Side-chain changes in a minibinder against an actinomycete HEAT repeat protein

The target was a HEAT repeat domain-containing protein from Actinomycetes, possibly a single domain of it: METFHYLAQCPYPFVWQELAANPNTPADVLQDLCSKRDSEWNDSRLLRLLAEHPNADRAVLLKVLAQLEARLLTATSRPYAAVLALAARPELTPKELQPLATLPGASPRMRTGLSRRLANRAPKNP

The starting minibinder had 77 residues: DLSEEEIKEMDKILKKVQKAAERIKEALRKGNEKEARKIFEKVRELLEEAARETDNPLRKSLALGIARAFRNQFFGQ

Predicted complex (target, then binder):
Amino acid sequence: METFHYLAQCPYPFVWQELAANPNTPADVLQDLCSKRDSEWNDSRLLRLLAEHPNADRAVLLKVLAQLEARLLTATSRPYAAVLALAARPELTPKELQPLATLPGASPRMRTGLSRRLANRAPKNP
Amino acid sequence: DLSEEEIKEMDKILKKVQKAAERIKEALRKGNEKEARKIFEKVRELLEEAARETDNPLRKSLALGIARAFRNQFFGQ
């Protein structure tokens, strides 16, 4: 069994986080990691690592977005670092990302940070 | 790739690591930071030994990464 795929199936949050931190982890494994659930702390850290991952393609990033939307909608966690990491990704448009700021869990700090990240992506000198 | 024997060895180690993490959390919940650090040092040694015993770069990085992540999670750095 290929080592990345075996580790992704282990039932341990600390293994998932190390896979998401390893730059060589392939996109199909990253995609599997998006749905993992353990605790607010472990889940938020995992989603941030996935949003930052060099092999995360648009499909992976859309899954991260869906997970962040679900958590912000119910206001069950405050995944600020993961939202900001996702907001820096050019594979997702500002139009796709801006709705996160409208959700019940979106604190003023998160809304301001998201707005700044999206503004920083604007082209310089039109 | 991992052999079936390597998978069994890793599973045994990862189960010990999970149990150690649970004990660290419980010790910290009770306010016993000294006991939590004692348990952490034992699991750190287990992970470092596991890293030395393999030539697989992913297994090495996993073991050392877990030890580093636990230090940050439980004791802050």

All structures and binding effects described here were computed rather than measured, and they may be mistaken.

The first round made the swap M10I in helix 1 of the binder, which on a first assessment was predicted to help binding. The methionine had rested against target Y6 and L7, whereas the shorter isoleucine only grazed them, and binder L14 gained a contact with target C10. The helix may have settled differently, although the contacts did not clearly explain the gain. This variant became the reference, the best design so far, on which further swaps were made and against which they were judged.

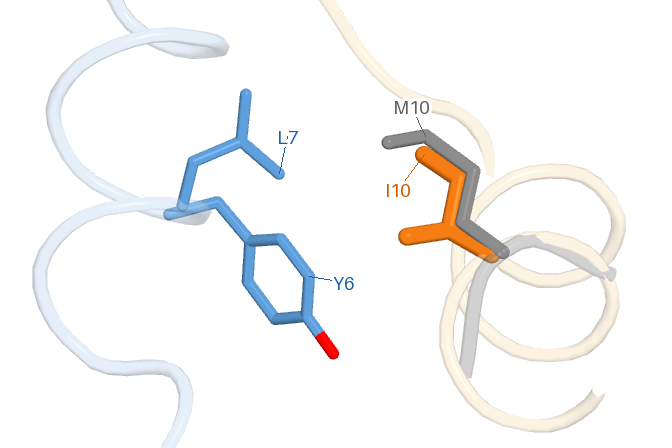
M10I beside target Y6 and L7, with the old side chain in gray, the new one in orange and target residues in blue. Dashes in these pictures mark polar contacts in a single prediction; a bond that most other predictions lack is treated as absent in the text.

The second round combined D1S in the binder's N-terminal loop with V17A and E22I in helix 1. This variant showed greatly reduced binding in the prediction. Serine removed an acidic group from beside the like-charged target E2, alanine still met target F14, and binder position 22 had no lasting target contact in either form. These contacts did not account for so large a loss.

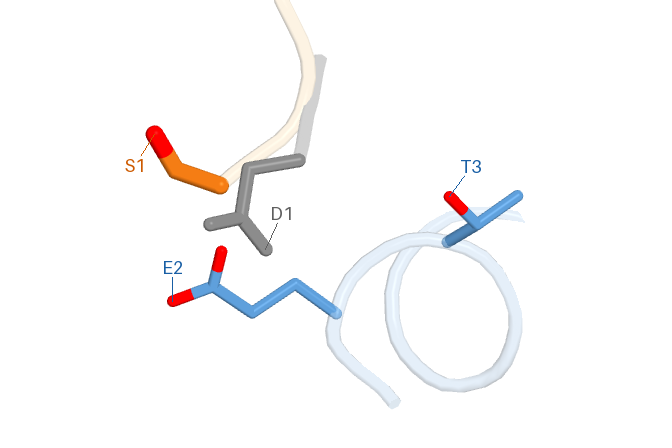
D1S with target E2 and T3.

Where D1R, D11E and L62N were made together in the third round, predicted affinity fell sharply. The variant could not be placed reliably on the target. In the reference, binder D11 in helix 1 had formed a hydrogen bond to target Y6, and binder L62 in helix 3 had lain against target L7, V15 and E18. A polar amide would plausibly suit that largely nonpolar site poorly, although its effect could not be separated from the other swaps.

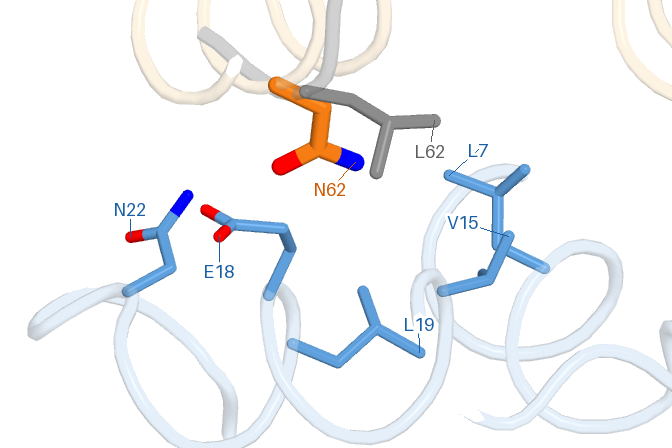
L62N overlaid on the earlier pose, with target L7, V15, E18, L19 and N22.

The fourth round evaluated L14V in helix 1 with L58K and I66M in helix 3. This binder was predicted to bind far more weakly than the reference, and no dependable complex emerged. Binder L14 had touched target C10, Y12 and V15, binder L58 had covered target T3, F4 and L7, and binder I66 had met target F14. Shortening the first side chain, charging the second or making the third more flexible could each have loosened this hydrophobic packing.

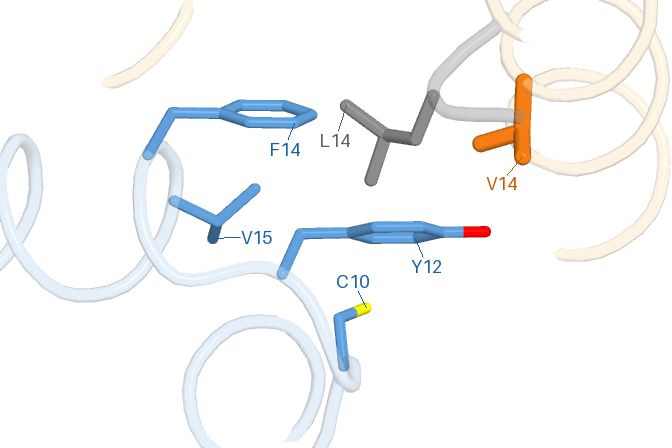
L14V overlaid on the earlier pose, with target C10, Y12, F14 and V15.

In the fifth round, D1G, K15W and L58E appeared to hurt modelled binding severely. The binding mode became uncertain. Binder K15 in helix 1 had only brushed target Y12, whereas glutamate at binder position 58 put a charge where leucine had met target F4 and L7. The cost of burying that charge was a reasonable, though unproven, explanation.

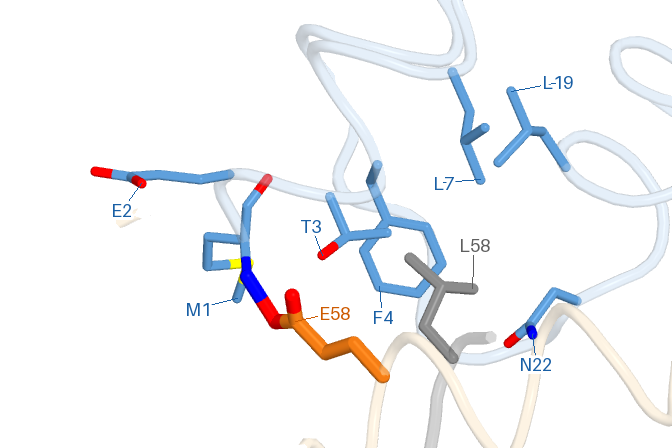
L58E with nearby target residues, including T3, F4 and L7.

The D1N, V17I and L62Y variant of the sixth round showed much lower predicted binding. It had no well-defined position on the target. Tyrosine may have been too bulky for the space that binder L62 had filled between target L7, V15 and E18. However, V17I also enlarged a side chain next to target F14, so the cause remained open.

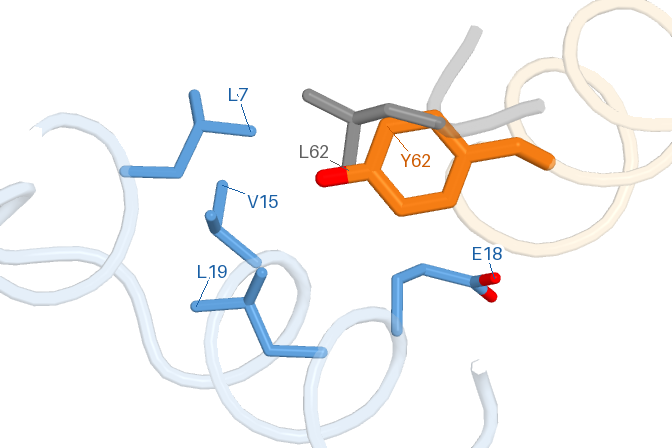
L62Y with target L7, V15, E18 and L19.

When I7F alone was made in helix 1 in the seventh round, computed affinity dropped steeply. The isoleucine had leaned on target Y6, and with phenylalanine no trustworthy arrangement of the two proteins was found. Since both residues are hydrophobic, the result suggested that size and shape mattered here, and that a rigid ring could not replace a compact, branched chain.

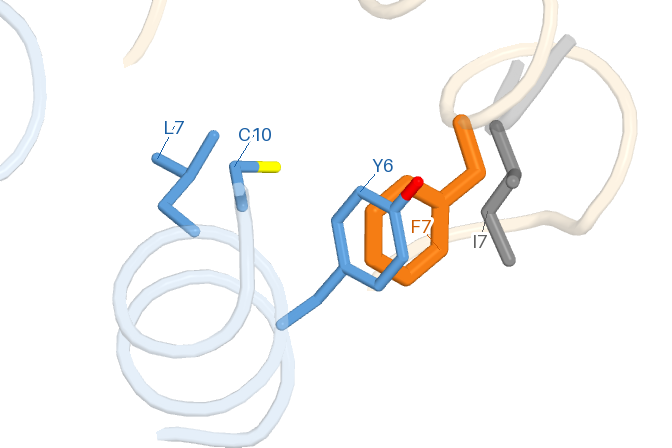
I7F overlaid on the earlier pose, with target Y6, L7 and C10.

The eighth round evaluated K15R in helix 1, and this binder was predicted to bind about as strongly as the reference. Arginine kept the positive charge and, like lysine, made only glancing contact with target Y12. This was consistent with a conservative change at the rim of the interface, and the swap was not retained.

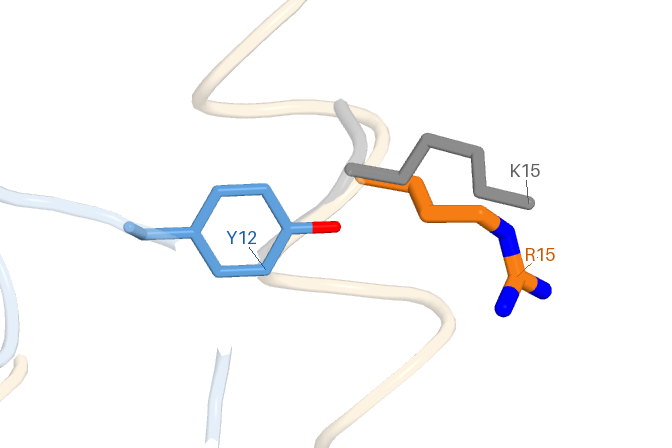
K15R beside target Y12.

In the ninth round, I7R, I10M and L28R, all in helix 1, seemed to damage predicted binding badly. No reliable complex was obtained. I10M restored the starting residue, and binder L28 had made no stable contact with the target. Arginine at binder position 7 may have disrupted the packing against target Y6, while arginine at binder position 28 could have disturbed the binder's own fold.

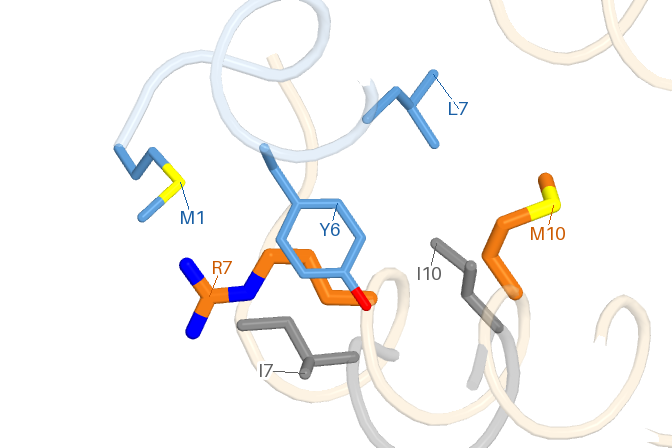
I7R and I10M with target M1, Y6 and L7.

The tenth round's variant, F70I in helix 3, showed a large reduction in computed binding. Binder F70 had rested against target F14, and the isoleucine made no persistent contact with the target. In this sequence background, the smaller side chain apparently failed to reach the target ring.

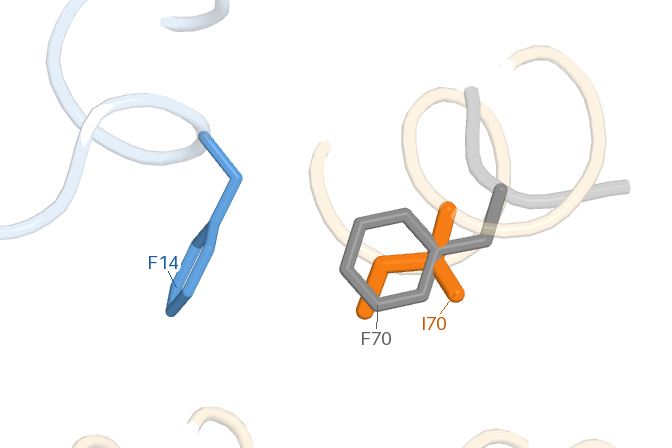
F70I beside target F14.

Where D11M, K15M and Q18Y were made along helix 1 in the eleventh round, expected affinity fell far below that of the reference. The variant could not be positioned with confidence. Methionine could not reproduce the hydrogen bond from binder D11 to target Y6, and tyrosine added bulk where binder Q18 had fitted against target Y12 and F14. Either change might have contributed, and the reference still carried only M10I.

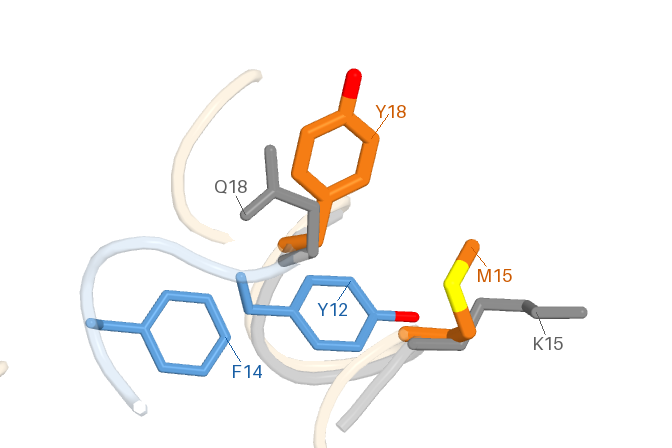
Q18Y and K15M overlaid on the earlier pose, with target Y12 and F14.

The twelfth round evaluated D1N in the N-terminal loop with F70I and Q73M in helix 3. This binder was predicted to bind more strongly than the reference. Binder Q73 had scarcely reached target W41, but the flexible, nonpolar methionine lay against target P13, F14, Q17 and N42. Binder I70 now touched target F14, and binder N1 skimmed target M1 and E2 without the former charge repulsion.

Contacts also shifted elsewhere. Binder A21, I66 and A69 gained contacts with target F14, E18 and Q17, respectively. Binder L14 and L58 parted from target C10 and L7, respectively, and binder S61 lost its hydrogen bond to target N22. Because F70I alone had been unfavorable, its companion swaps presumably compensated for it, perhaps with M73 reseating helix 3 so that isoleucine could reach the target. No single swap could be credited, and all three joined M10I in the new reference.

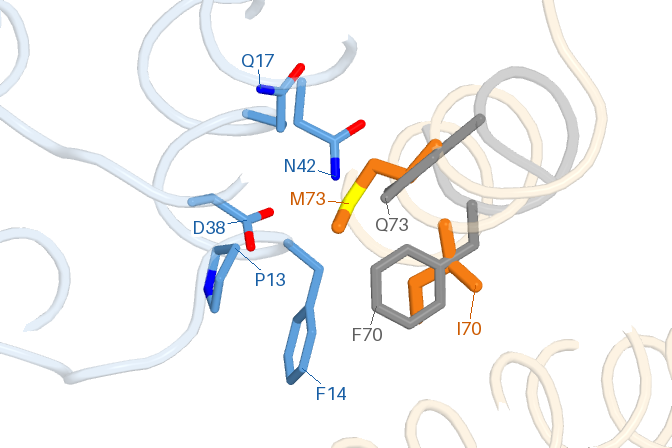
Q73M and F70I with target P13, F14, Q17, D38 and N42, the old binder overlaid on the new pose.

In the thirteenth round, L2F in the N-terminal loop appeared to hurt modelled binding greatly. Binder L2 had formed a backbone-to-backbone hydrogen bond with target M1 while touching target T3 and Y6. Phenylalanine kept the latter contacts and added target L7, but the backbone hydrogen bond moved to target T3. Farther away, binder A21 lost target F14, and binder A69 exchanged target Q17 and E18 for F14. The larger ring may therefore have displaced the binder as a whole.

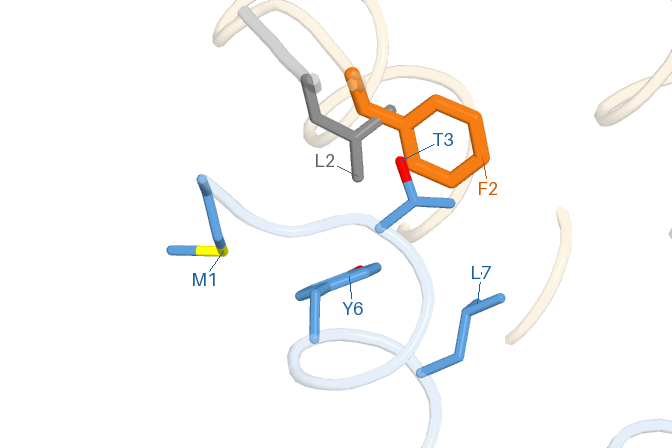
L2F with target M1, T3, Y6 and L7.

The F40Y variant of the fourteenth round showed essentially unchanged binding in the prediction. Neither residue at this helix 2 position engaged the target consistently, so the added hydroxyl had no evident partner across the interface. The reference was kept.

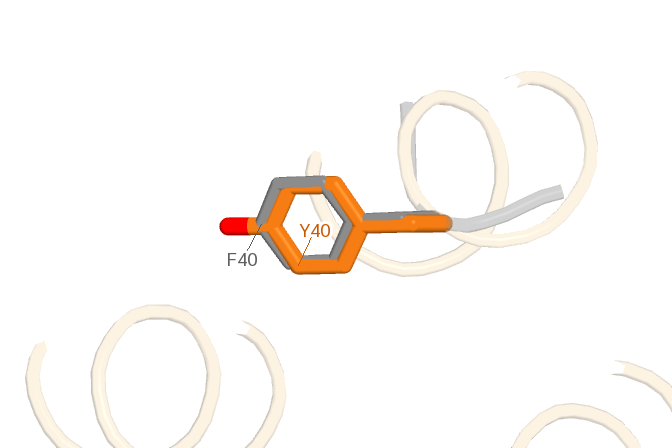
F40Y, with no target residue close enough to be drawn.

When L2F was made with L28K in helix 1 and L47F in helix 2 in the fifteenth round, predicted affinity declined sharply. No credible bound arrangement remained. L2F had already been unfavorable alone and may have sufficed. Binder L28 and L47 had lacked stable target contacts, so any further harm from replacing them was probably indirect.

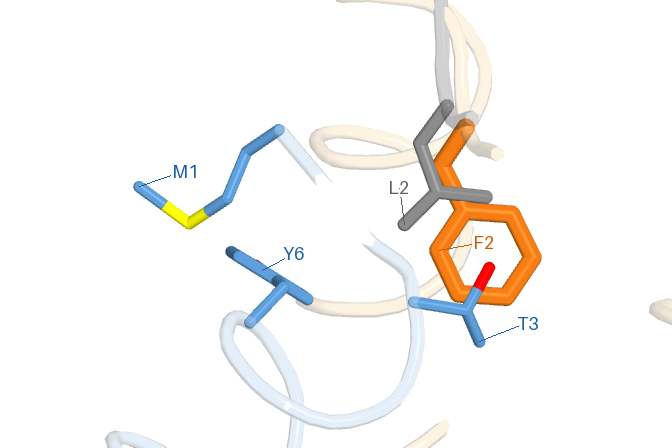
L2F overlaid on the earlier pose, with target M1, T3 and Y6.

The sixteenth round evaluated I10M, V17A and A20G in helix 1, and this binder was expected to bind about as strongly as the reference. Methionine regained fuller contact with target Y6 and L7, binder A17 still met target F14, and binder position 20 remained without a steady partner. Binder positions 10 and 17 thus seemed to allow some latitude in this background, although opposing effects could have cancelled. The swaps were not carried forward.

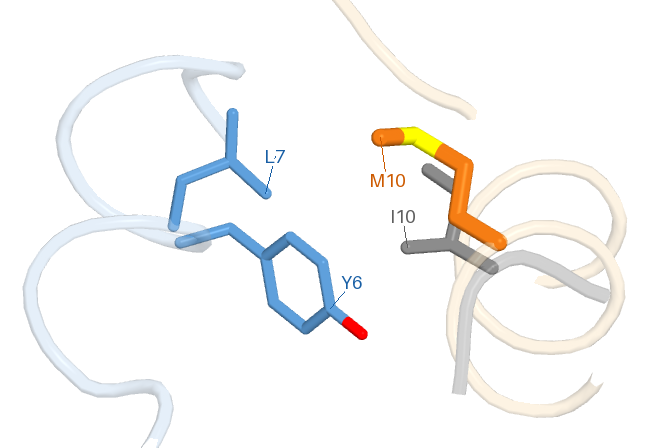
I10M beside target Y6 and L7.

In the seventeenth round, I7V in helix 1 with L58I and M73Y in helix 3 seemed to weaken computed binding severely. Binder V7 left target Y6 and only brushed target M1 and T3, while binder I58 kept target F4 but traded T3 for N24. Binder Y73 retained target P13 and F14 without reaching Q17 or N42. Binder L14 also moved from target Y12 and V15 to Y6 and L7, and binder L2 lost target Y6. Together, the altered shapes appeared to have slid helix 1 out of register.

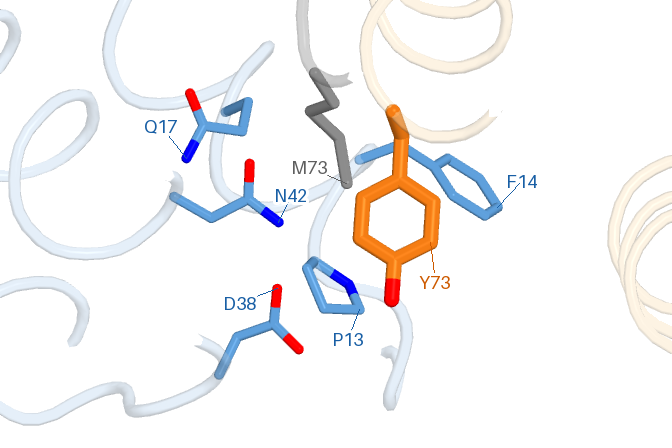
M73Y with target P13, F14, Q17, D38 and N42.

The best design overall came from the twelfth round and carried D1N, M10I, F70I and Q73M. It was predicted to bind better than the starting design, with a confidently modelled interface, and had this sequence: NLSEEEIKEIDKILKKVQKAAERIKEALRKGNEKEARKIFEKVRELLEEAARETDNPLRKSLALGIARAIRNMFFGQ

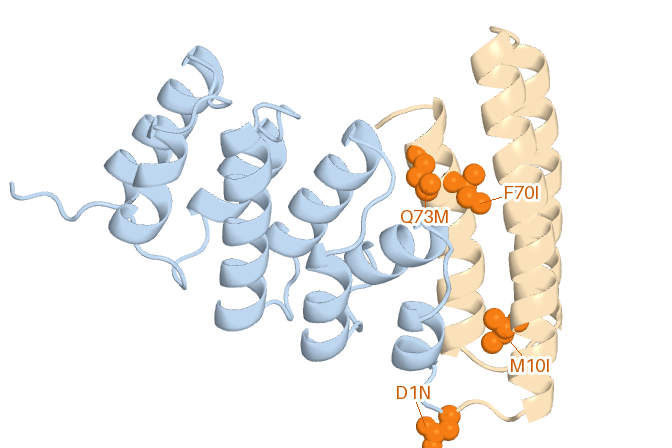
The final complex, with the target in pale blue, the binder in pale orange and the side chains that differ from the start as orange spheres.

Taken together, the predictions favored a closely fitted, largely aliphatic face on binder helices 1 and 3. Near the target's N-terminus, this meant leucine at binder position 2, with its backbone bonded to target M1, and isoleucine at binder position 7 against target Y6. It also meant keeping binder L14 against target Y12 and V15, binder L58 against target T3 and F4, and binder L62 against target L7 and E18, although these leucines were only replaced alongside other residues. Target F14 was the main focus of packing, surrounded by binder V17, Q18, A21, I66, I70 and M73. Methionine at binder position 73, isoleucine at 70 and neutral asparagine at 1 were favored as a set, and isoleucine at 10 was favored in the starting background.

The predictions argued against phenylalanine at binder positions 2 and 7, and against F70I on its own. Less directly, they disfavored a charge at binder position 7 or 58 and a polar or bulky aromatic residue at 62. Conservative swaps at the rim or away from the interface made little difference, whereas within the contact face the predictions favored side chains of matching shape over those that were simply larger or more hydrophobic.